The surface this antibody Fv covers is a patch of strands and adjoining loops, dotted with arginines and polar side chains. It belongs to a ToxB-like N-terminal ascomycota domain-containing protein from the Colletotrichum gloeosporioides species complex.

Target sequence: MRATLLVILTTCFAGVTIAQQTACQIELLNINQEVVDSVCIPCDSTRAMRDATAPHGAVNYQVHVDSNCGVGLDRGNLVNGATFRSAGPCTP

Starting heavy (VH) and light (VL) chains: VH: EVKLEESGAELVRPGASVTLSCAASGYTFTDSSIHWVKQPPVGGLEWIGTLLILDGYTAYNQNFKGRATLTADKSSSTAYMELRSLTSEDSAVYYCTRNVERYEDGESYFVVDYWGQGTSVTVSS VL: DIQMTQSPSSLSASLGGKVTITCQSSQDIENELGWYQHKPGKGPRLLIHYASRLYPDIPSRFSGSGSGRDYSFSISNLEPEDTATYYCLQSLNTPYTFGAGTKLELK

Structure prediction before any mutation:
């Protein structure tokens, strides 16, 4: 479940955001859709994540999340068919 | 050769703002994030924030959020930090440093490797 | 925020000797740790990254080890130029945090 849906629902019903999720569970997946790293990342912060399964040696990523669990890369591009996804809110 | 050249010493009054600069050379500026670090006269190093040069993403230490603003000018390869509402506790040396991706033995690492020489800021009445 | 506990706060050592400095993090930092040398009037100099990897052109008498929450840094064959303050830095996640530093003096 993506945390984006939870944030939208909370905002719509309350008109005033209640104490909101401050972290999002972010998964790094390889080309075979296997989760190779999963981390609870506080919103508005940057976190290192690593694909140790990459075929030509481990790949380090620096990722950040916004308040809606949107994921961005600080630098670089996804390689080796890797993807990121949000697995919803979490407690760091 | 990679260099980060910081602006010269600043003497400012309480309540004022200061803008420090960090001119990068010897590498592709947009490949990096630029980080700022405070060294007070007594005590250790305190991280202030980061600016991802390519897309403008920022993250700040909560102790500086609302008072610090990080920007850059890609055409001059220069990063800036504005620090507002200065007090005597802001008297310190301020460093810029870069974080870049490096490949070593086929593996990727992000490394905080090169630092500026520091800019002294003195806040006095 | 990740806290970094560095010890000792100061050291005196003899030329040609060896010293070891430690940093403990408040949580697993997955080897995202660097060791820096800092001399007055200059910016810090990176020595070791990713806990144990020697940065290019740094002498091999500098070394790092550890994992999880416990990290060590050593200087062997101490030289007069090694008089400096040394810091660890975690870069797993923001805010990045430093150890309090270790002042090293050579006798």
């Amino acid at each position: 479940m993506r945390a984006t849906l939870l944030v939208i629902l909370t905002t719509c019903f309350a008109g005033v955001t209640i104490a909101q999720q401050t972290a999002c569970q972010i998964e790094l997946l390889n080309i075979n859709q296997e989760v190779v790293d999963s981390v609870c990342i506080p919103c508005d912060s940057t976190r290192a994540m690593r694909d140790a399964t990459a075929p030509h040696g481990a790949v380090n990523y620096q990722v950040h999340v916004d308040s809606n669990c949107g994921v961005g890369l600080d630098r670089g591009n996804l390689v080796n068919g890797a993807t990121f996804r949000s697995a919803g809110p979490c407690t760091p | 050769e990679v260099k980060l050249e910081e602006s010269g010493a600043e003497l400012v009054r309480p309540g004022a703002s200061v803008t420090l600069s960090c001119a990068a050379s010897g590498y592709t500026f947009t490949d990096s994030s630029i980080h700022w670090v405070k060294q007070p006269p007594v005590g250790g190093l305190e991280w202030i924030g980061t600016l991802l040069i390519l897309d403008g993403y920022t993250a700040y230490n909560q102790n500086f959020k609302g008072r610090a603003t990080l920007t850059a000018d890609k055409s001059s390869s220069t990063a800036y930090m504005e620090l507002r509402s200065l007090t005597s506790e802001d008297s310190a040396v301020y460093y810029c440093t870069r974080n870049v991706e490096r490949y070593e033995d086929g593996e990727s690492y992000f490394v905080v490797d090169y630092w500026g020489q520091g800019t002294s800021v003195t806040v006095s009445s | 925020d990740i806290q970094m506990t560095q010890s000792p706060s100061s050291l005196s050592a003899s030329l040609g000797g060896k010293v070891t400095i430690t940093c403990q993090s408040s949580q697993d930092i997955e080897n995202e740790l660097g060791w820096y040398q800092h001399k007055p009037g200059k910016g810090p100099r990176l020595l070791i990254h990713y806990a144990s990897r020697l940065y290019p052109d740094i002498p091999s008498r500098f070394s790092g080890s550890g994992s999880g929450r416990d990290y060590s840094f050593s200087i062997s064959n101490l030289e007069p130029e090694d008089t400096a303050t040394y810091y660890c830095l975690q870069s797993l996640n923001t805010p990045y945090t430093f150890g309090a530093g270790t002042k090293l003096e050579l006798k």

All structures and binding outcomes here are computed, not measured. Numbering is sequential along each chain, and each mutant is compared with the parent, the best design so far.

Does the light E32→W mutant hold the target more tightly?

Result: Seemingly yes, by prediction. In CDR-L1, glutamate lay against target A48 and hydrogen-bonded to target N60. Tryptophan rests on both, and the heavy S108 backbone gains a hydrogen bond to N60. A broad ring probably covers this uncharged spot better. This mutant becomes the parent.

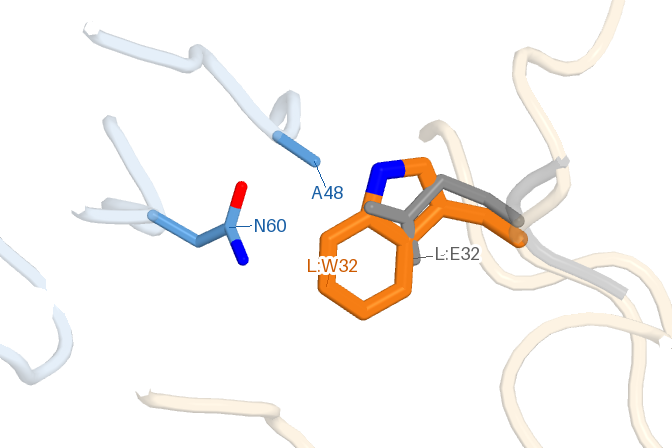
Light E32→W beside target A48 and N60, with the old side chain gray, the new one orange and target residues blue. These views use one predicted model apiece and draw its polar contacts as dashes; the discussion ignores those that don't recur across predictions.

What is the binding consequence of light L92→E?

Result: Reduced predicted binding. This CDR-L3 position keeps its backbone bond to target A48 but trades leucine's packing against target R47 for a salt bridge. Light E30 loses its own bridge to R47, so the new acid may merely compete while being costly to bury.

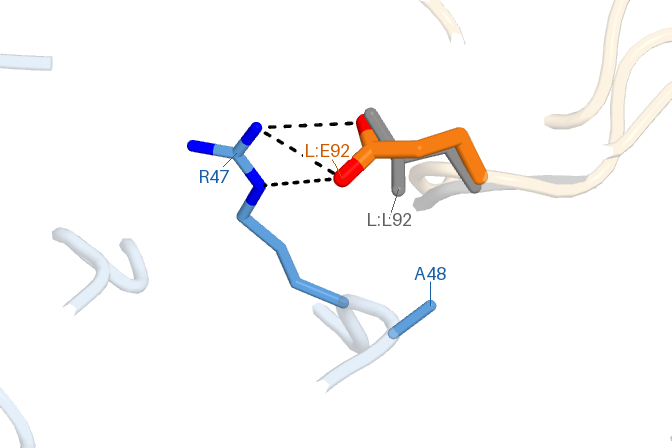
Light L92→E with target R47 and A48.

Is it true that light E30→D leaves binding unaffected?

Result: No, binding is predicted to drop. The CDR-L1 salt bridge to target R47 disappears, as does a hydrogen bond from heavy S33 to target R75. Aspartate keeps the charge but, one carbon shorter, probably cannot reach.

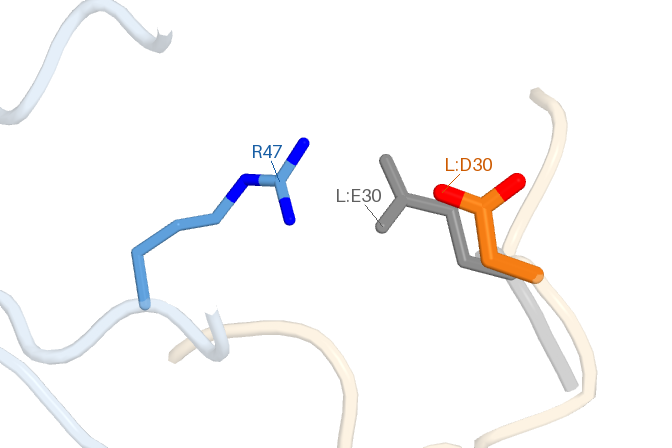
Light E30→D with target R47.

Does light L92→G bind better or worse than the parent?

Result: Neither; modelled binding is about equal. Glycine keeps the backbone bond to target A48 but gives up packing against target R47. The light E30 and heavy S33 links also go, so losing them is not always costly. New backbone bonds from light T94 to R47 and heavy D31 to target R75 may compensate.

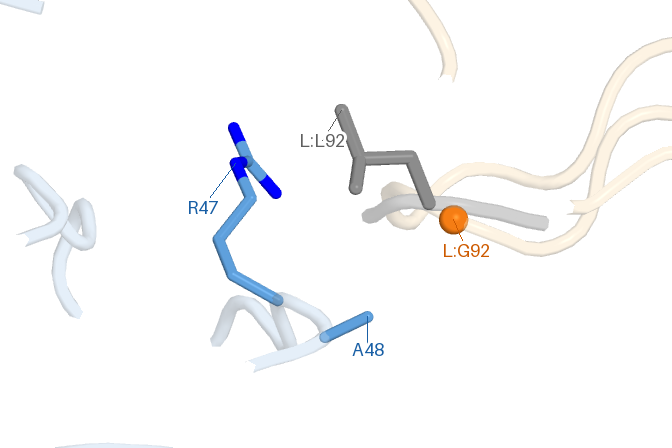
Light L92→G with target R47 and A48.

Is heavy D55→R + light N93→S enhancing, neutral or detrimental?

Result: Enhancing, as computed. In CDR-H2, the aspartate had no lasting contact, whereas arginine hydrogen-bonds to the backbone of target L73, and heavy Y57 settles against target G72. Light S93 meets target R47 as asparagine did. Removing an acid near target D74 may help, but neither substitution is tested alone. Both enter the parent.

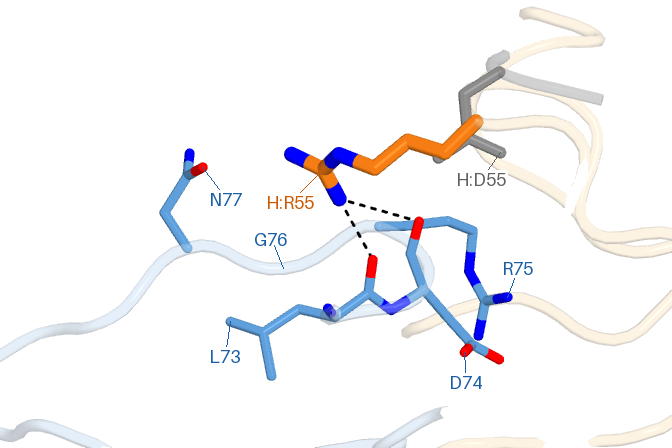
Heavy D55→R with target L73, D74, R75 and G76.

Does heavy L52→Q + light L92→A show enhanced affinity over the parent?

Result: No, predicted affinity is greatly diminished. In CDR-H2, glutamine only grazes target D74, where leucine sat snugly. Alanine retains the backbone bond to target A48 but loses target R47. Since glycine was tolerated at light 92, suspicion falls on the glutamine, though the pair cannot be separated.

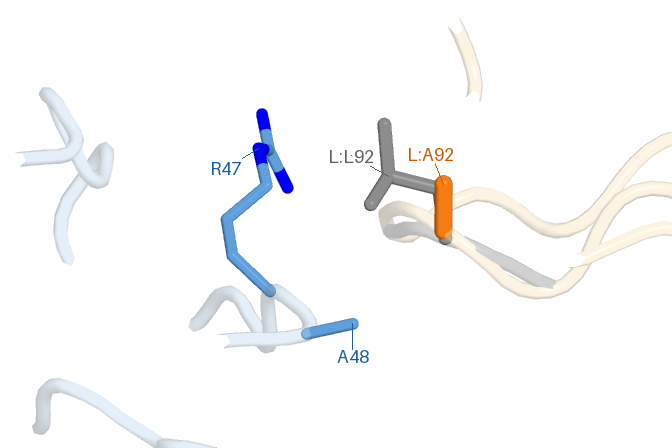
Light L92→A with target R47 and A48.

Does heavy D31→K + heavy R55→K tighten the hold?

Result: Seemingly not; the modelled grip stays similar. Heavy 31, in CDR-H1, goes from no stable contact to brushing target R75. Heavy K55 replaces the bond to target L73 with one from its backbone to target D74, perhaps an even exchange.

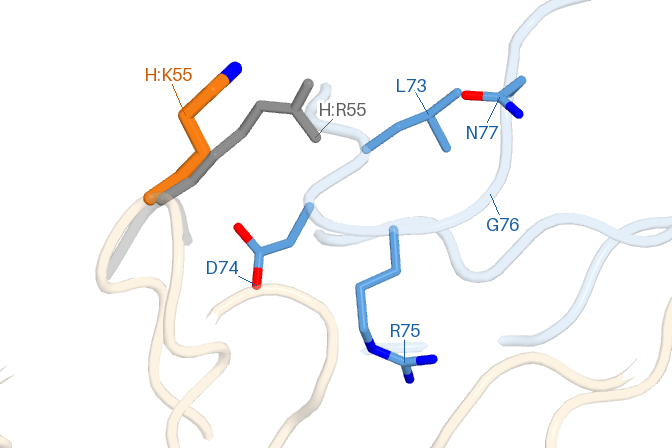
Heavy R55→K with target L73, D74 and R75.

What does heavy R55→N + heavy N99→F do to binding?

Result: Predicted binding is reduced. Asparagine loses the bond to target L73, and heavy Y57 leaves target G72. In CDR-H3, phenylalanine presses against target Q62, which the old asparagine hardly reached. A bulky ring may suit this polar spot poorly, but either substitution could be responsible.

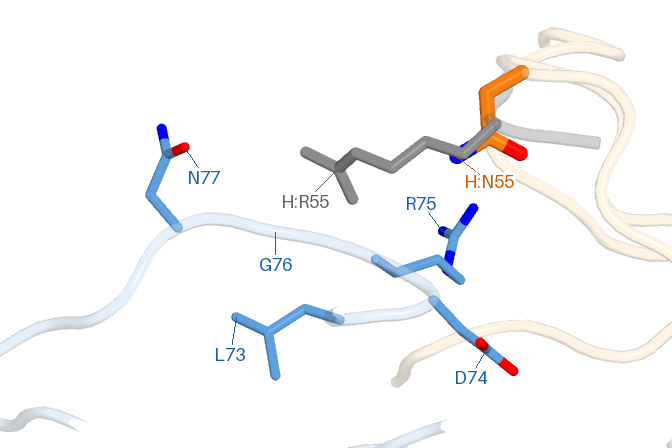
Heavy R55→N with target L73, D74 and R75.

Would heavy R55→M + heavy A59→V leave binding unaffected?

Result: Yes, essentially, in the prediction. Methionine drops the bond to target L73, suggesting that this bond is dispensable. In CDR-H2, alanine's packing against target S45 gives way to valine's glancing contacts with target D44, S45, T46 and H64.

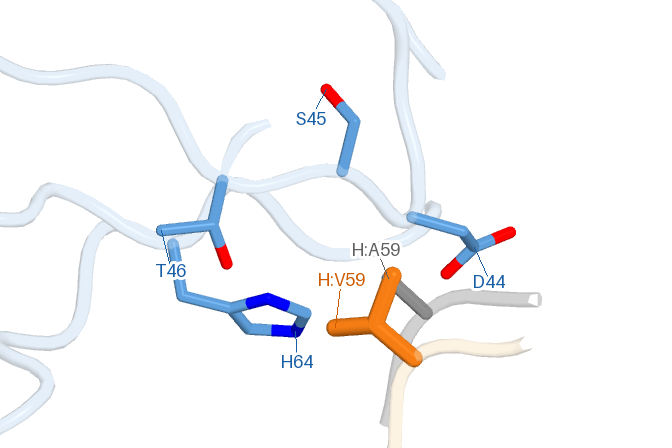
Heavy A59→V with target D44, S45, T46 and H64.

Is binding better or worse with heavy T30→W + heavy S33→E?

Result: Worse, as modelled. Neither CDR-H1 position held a steady contact in the parent, and tryptophan adds none. Glutamate forms a salt bridge with target R50, but the Fv sits in a different pose, so this bridge is no simple addition to the old interface.

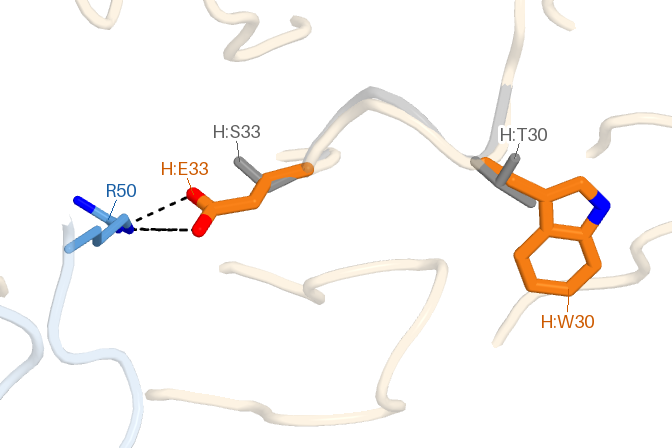
Heavy T30→W + heavy S33→E with target R50, the old binder laid onto the new pose.

How should heavy S33→R + heavy F110→L be classified for affinity?

Result: Strongly detrimental, by prediction. Where serine made no stable contact, arginine hydrogen-bonds to target T46 and Q62 and pairs with target D74. In CDR-H3, leucine keeps phenylalanine's contacts with target Y61 and Q62 and adds target N60. These contacts do not explain the drop; crowding by arginine or loss of the ring might.

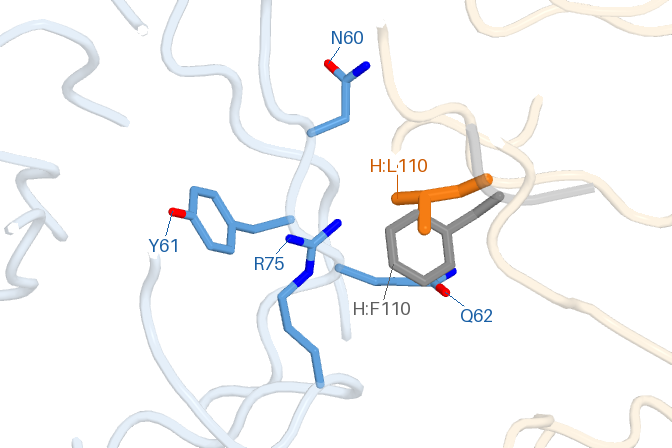
Heavy F110→L with target N60, Y61, Q62 and R75.

Does heavy F110→T have higher affinity than the parent?

Result: No, computed affinity is diminished. Threonine touches and hydrogen-bonds to target Q62 but abandons target Y61. A small polar group apparently cannot replace an aromatic face spread over this strand.

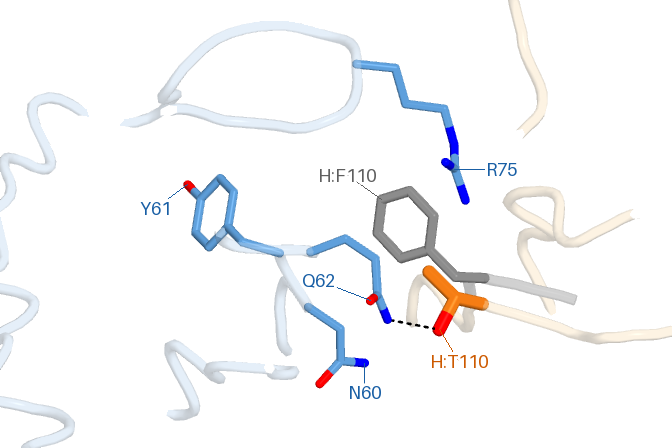
Heavy F110→T with target N60, Y61, Q62 and R75.

Does the heavy V100→F mutant grip more tightly?

Result: Seemingly not; the predicted grip is similar. Neither side chain at this CDR-H3 position engages the target steadily, so the added bulk probably goes unused, although heavy F110 regains contact with target N60.

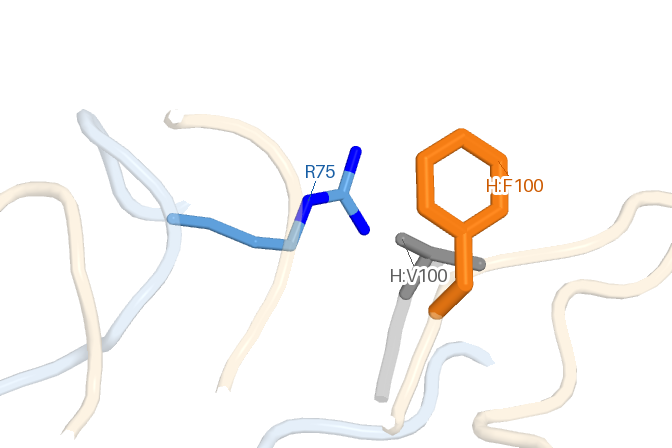
Heavy V100→F with target R75.

What is the consequence of heavy L52→S for binding?

Result: Enhanced predicted binding. Serine stays against target D74, as leucine did, and adds a hydrogen bond to its backbone. Heavy S33 and the heavy N99 backbone now bond to target R75, and heavy Y57 reaches target L73. A short polar side chain may let this loop nestle closer, which the longer glutamine would not. This mutant becomes the parent.

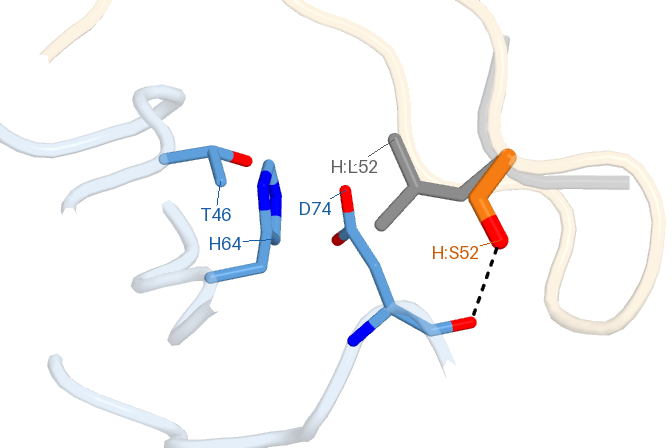
Heavy L52→S with target T46, H64 and D74.

Is it true that light W32→Q + light S93→D leaves binding unchanged?

Result: No, it is expected to drop. Glutamine loses target N60 and only skims target A48. Aspartate lies against target R47 like serine, without forming a salt bridge. The missing ring is a plausible cause, given the earlier gain from tryptophan, but aspartate may contribute.

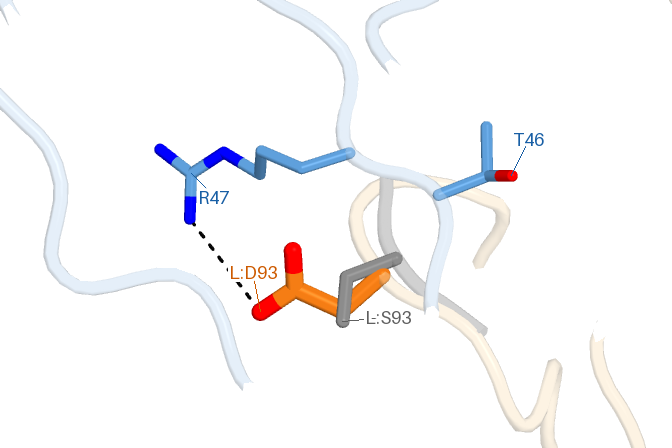
Light S93→D with target T46 and R47.

Does heavy N99→D bind better or worse than the parent?

Result: Neither; predicted binding looks about equal. Aspartate keeps the backbone bond to target R75 and adds a salt bridge to it, plus a hydrogen bond to target Q62. The cost of stripping water from the charge may cancel these gains.

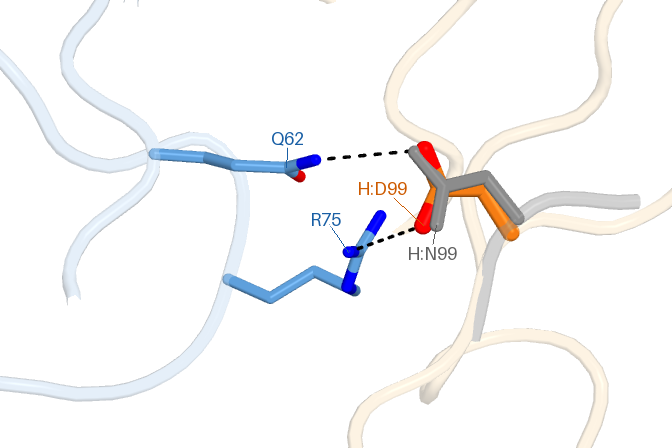
Heavy N99→D with target Q62 and R75.

Is heavy Y57→F + light T94→S enhancing, neutral or detrimental?

Result: Neutral, as computed. Phenylalanine covers target H64, G72 and L73 just as tyrosine did, and serine preserves threonine's bonds to the backbone of target T46. The lost tyrosine hydroxyl and threonine methyl seem to matter little.

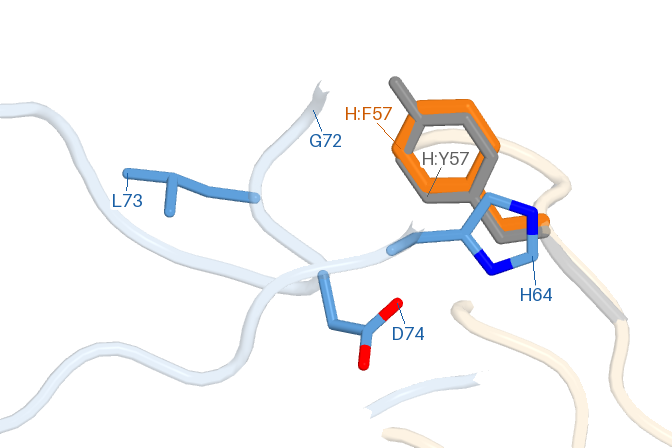
Heavy Y57→F with target H64, G72, L73 and D74.

Does heavy S33→V improve affinity over the parent?

Result: No, predicted affinity is comparable. Serine's hydrogen bond to target R75 gives way to valine's packing against target D74. Either compact side chain appears to fit.

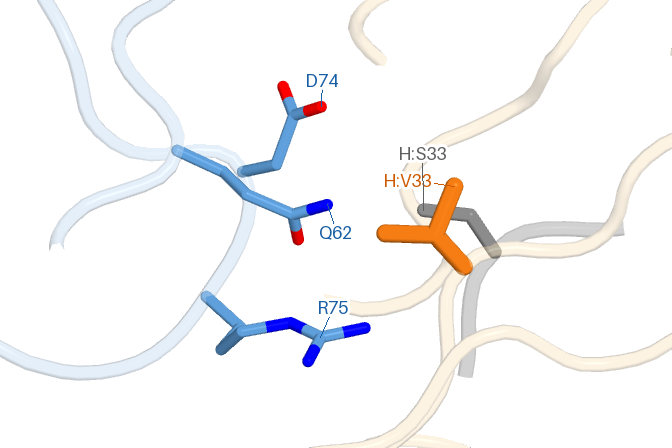
Heavy S33→V with target Q62, D74 and R75.

The best design overall carries heavy L52→S + heavy D55→R + light E32→W + light N93→S, and is predicted to bind far better than the start.

Final sequences: VH: EVKLEESGAELVRPGASVTLSCAASGYTFTDSSIHWVKQPPVGGLEWIGTLSILRGYTAYNQNFKGRATLTADKSSSTAYMELRSLTSEDSAVYYCTRNVERYEDGESYFVVDYWGQGTSVTVSS VL: DIQMTQSPSSLSASLGGKVTITCQSSQDIENWLGWYQHKPGKGPRLLIHYASRLYPDIPSRFSGSGSGRDYSFSISNLEPEDTATYYCLQSLSTPYTFGAGTKLELK

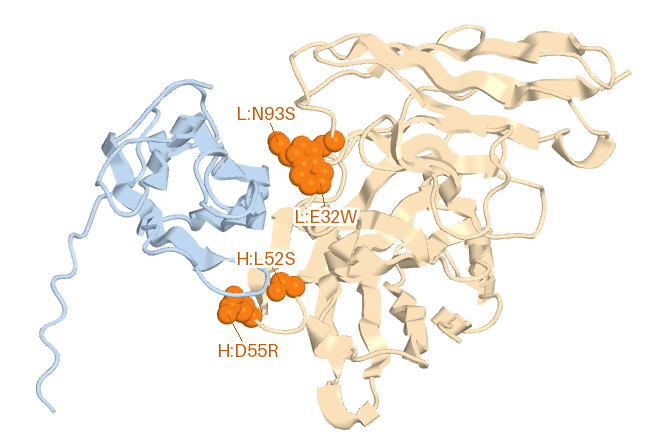
The final complex, target pale blue and binder pale orange, with side chains that differ from the start as orange spheres.

Against this target, the predictions favor aromatic cover of the strands: tryptophan at light 32 over target A48 and N60, phenylalanine at heavy 110 over target Y61 and Q62, and tyrosine or phenylalanine at heavy 57 over target H64, G72 and L73. They favor a long acid at light 30 for target R47, with light 92 and 94 bonding to the target backbone at A48 and T46.

Beside target D74 and R75, they favor serine at heavy 52 and a compact residue at heavy 33. Arginine, lysine and methionine all appear workable at heavy 55, though each is tested only alongside another substitution.

They disfavor shortening light E30, adding an acid at light 92 and shrinking the rings at light 32 or heavy 110. Long charged residues at heavy 33 and glutamine at heavy 52 are also suspect, on the evidence of paired substitutions. A new salt bridge alone is no reason to expect tighter binding.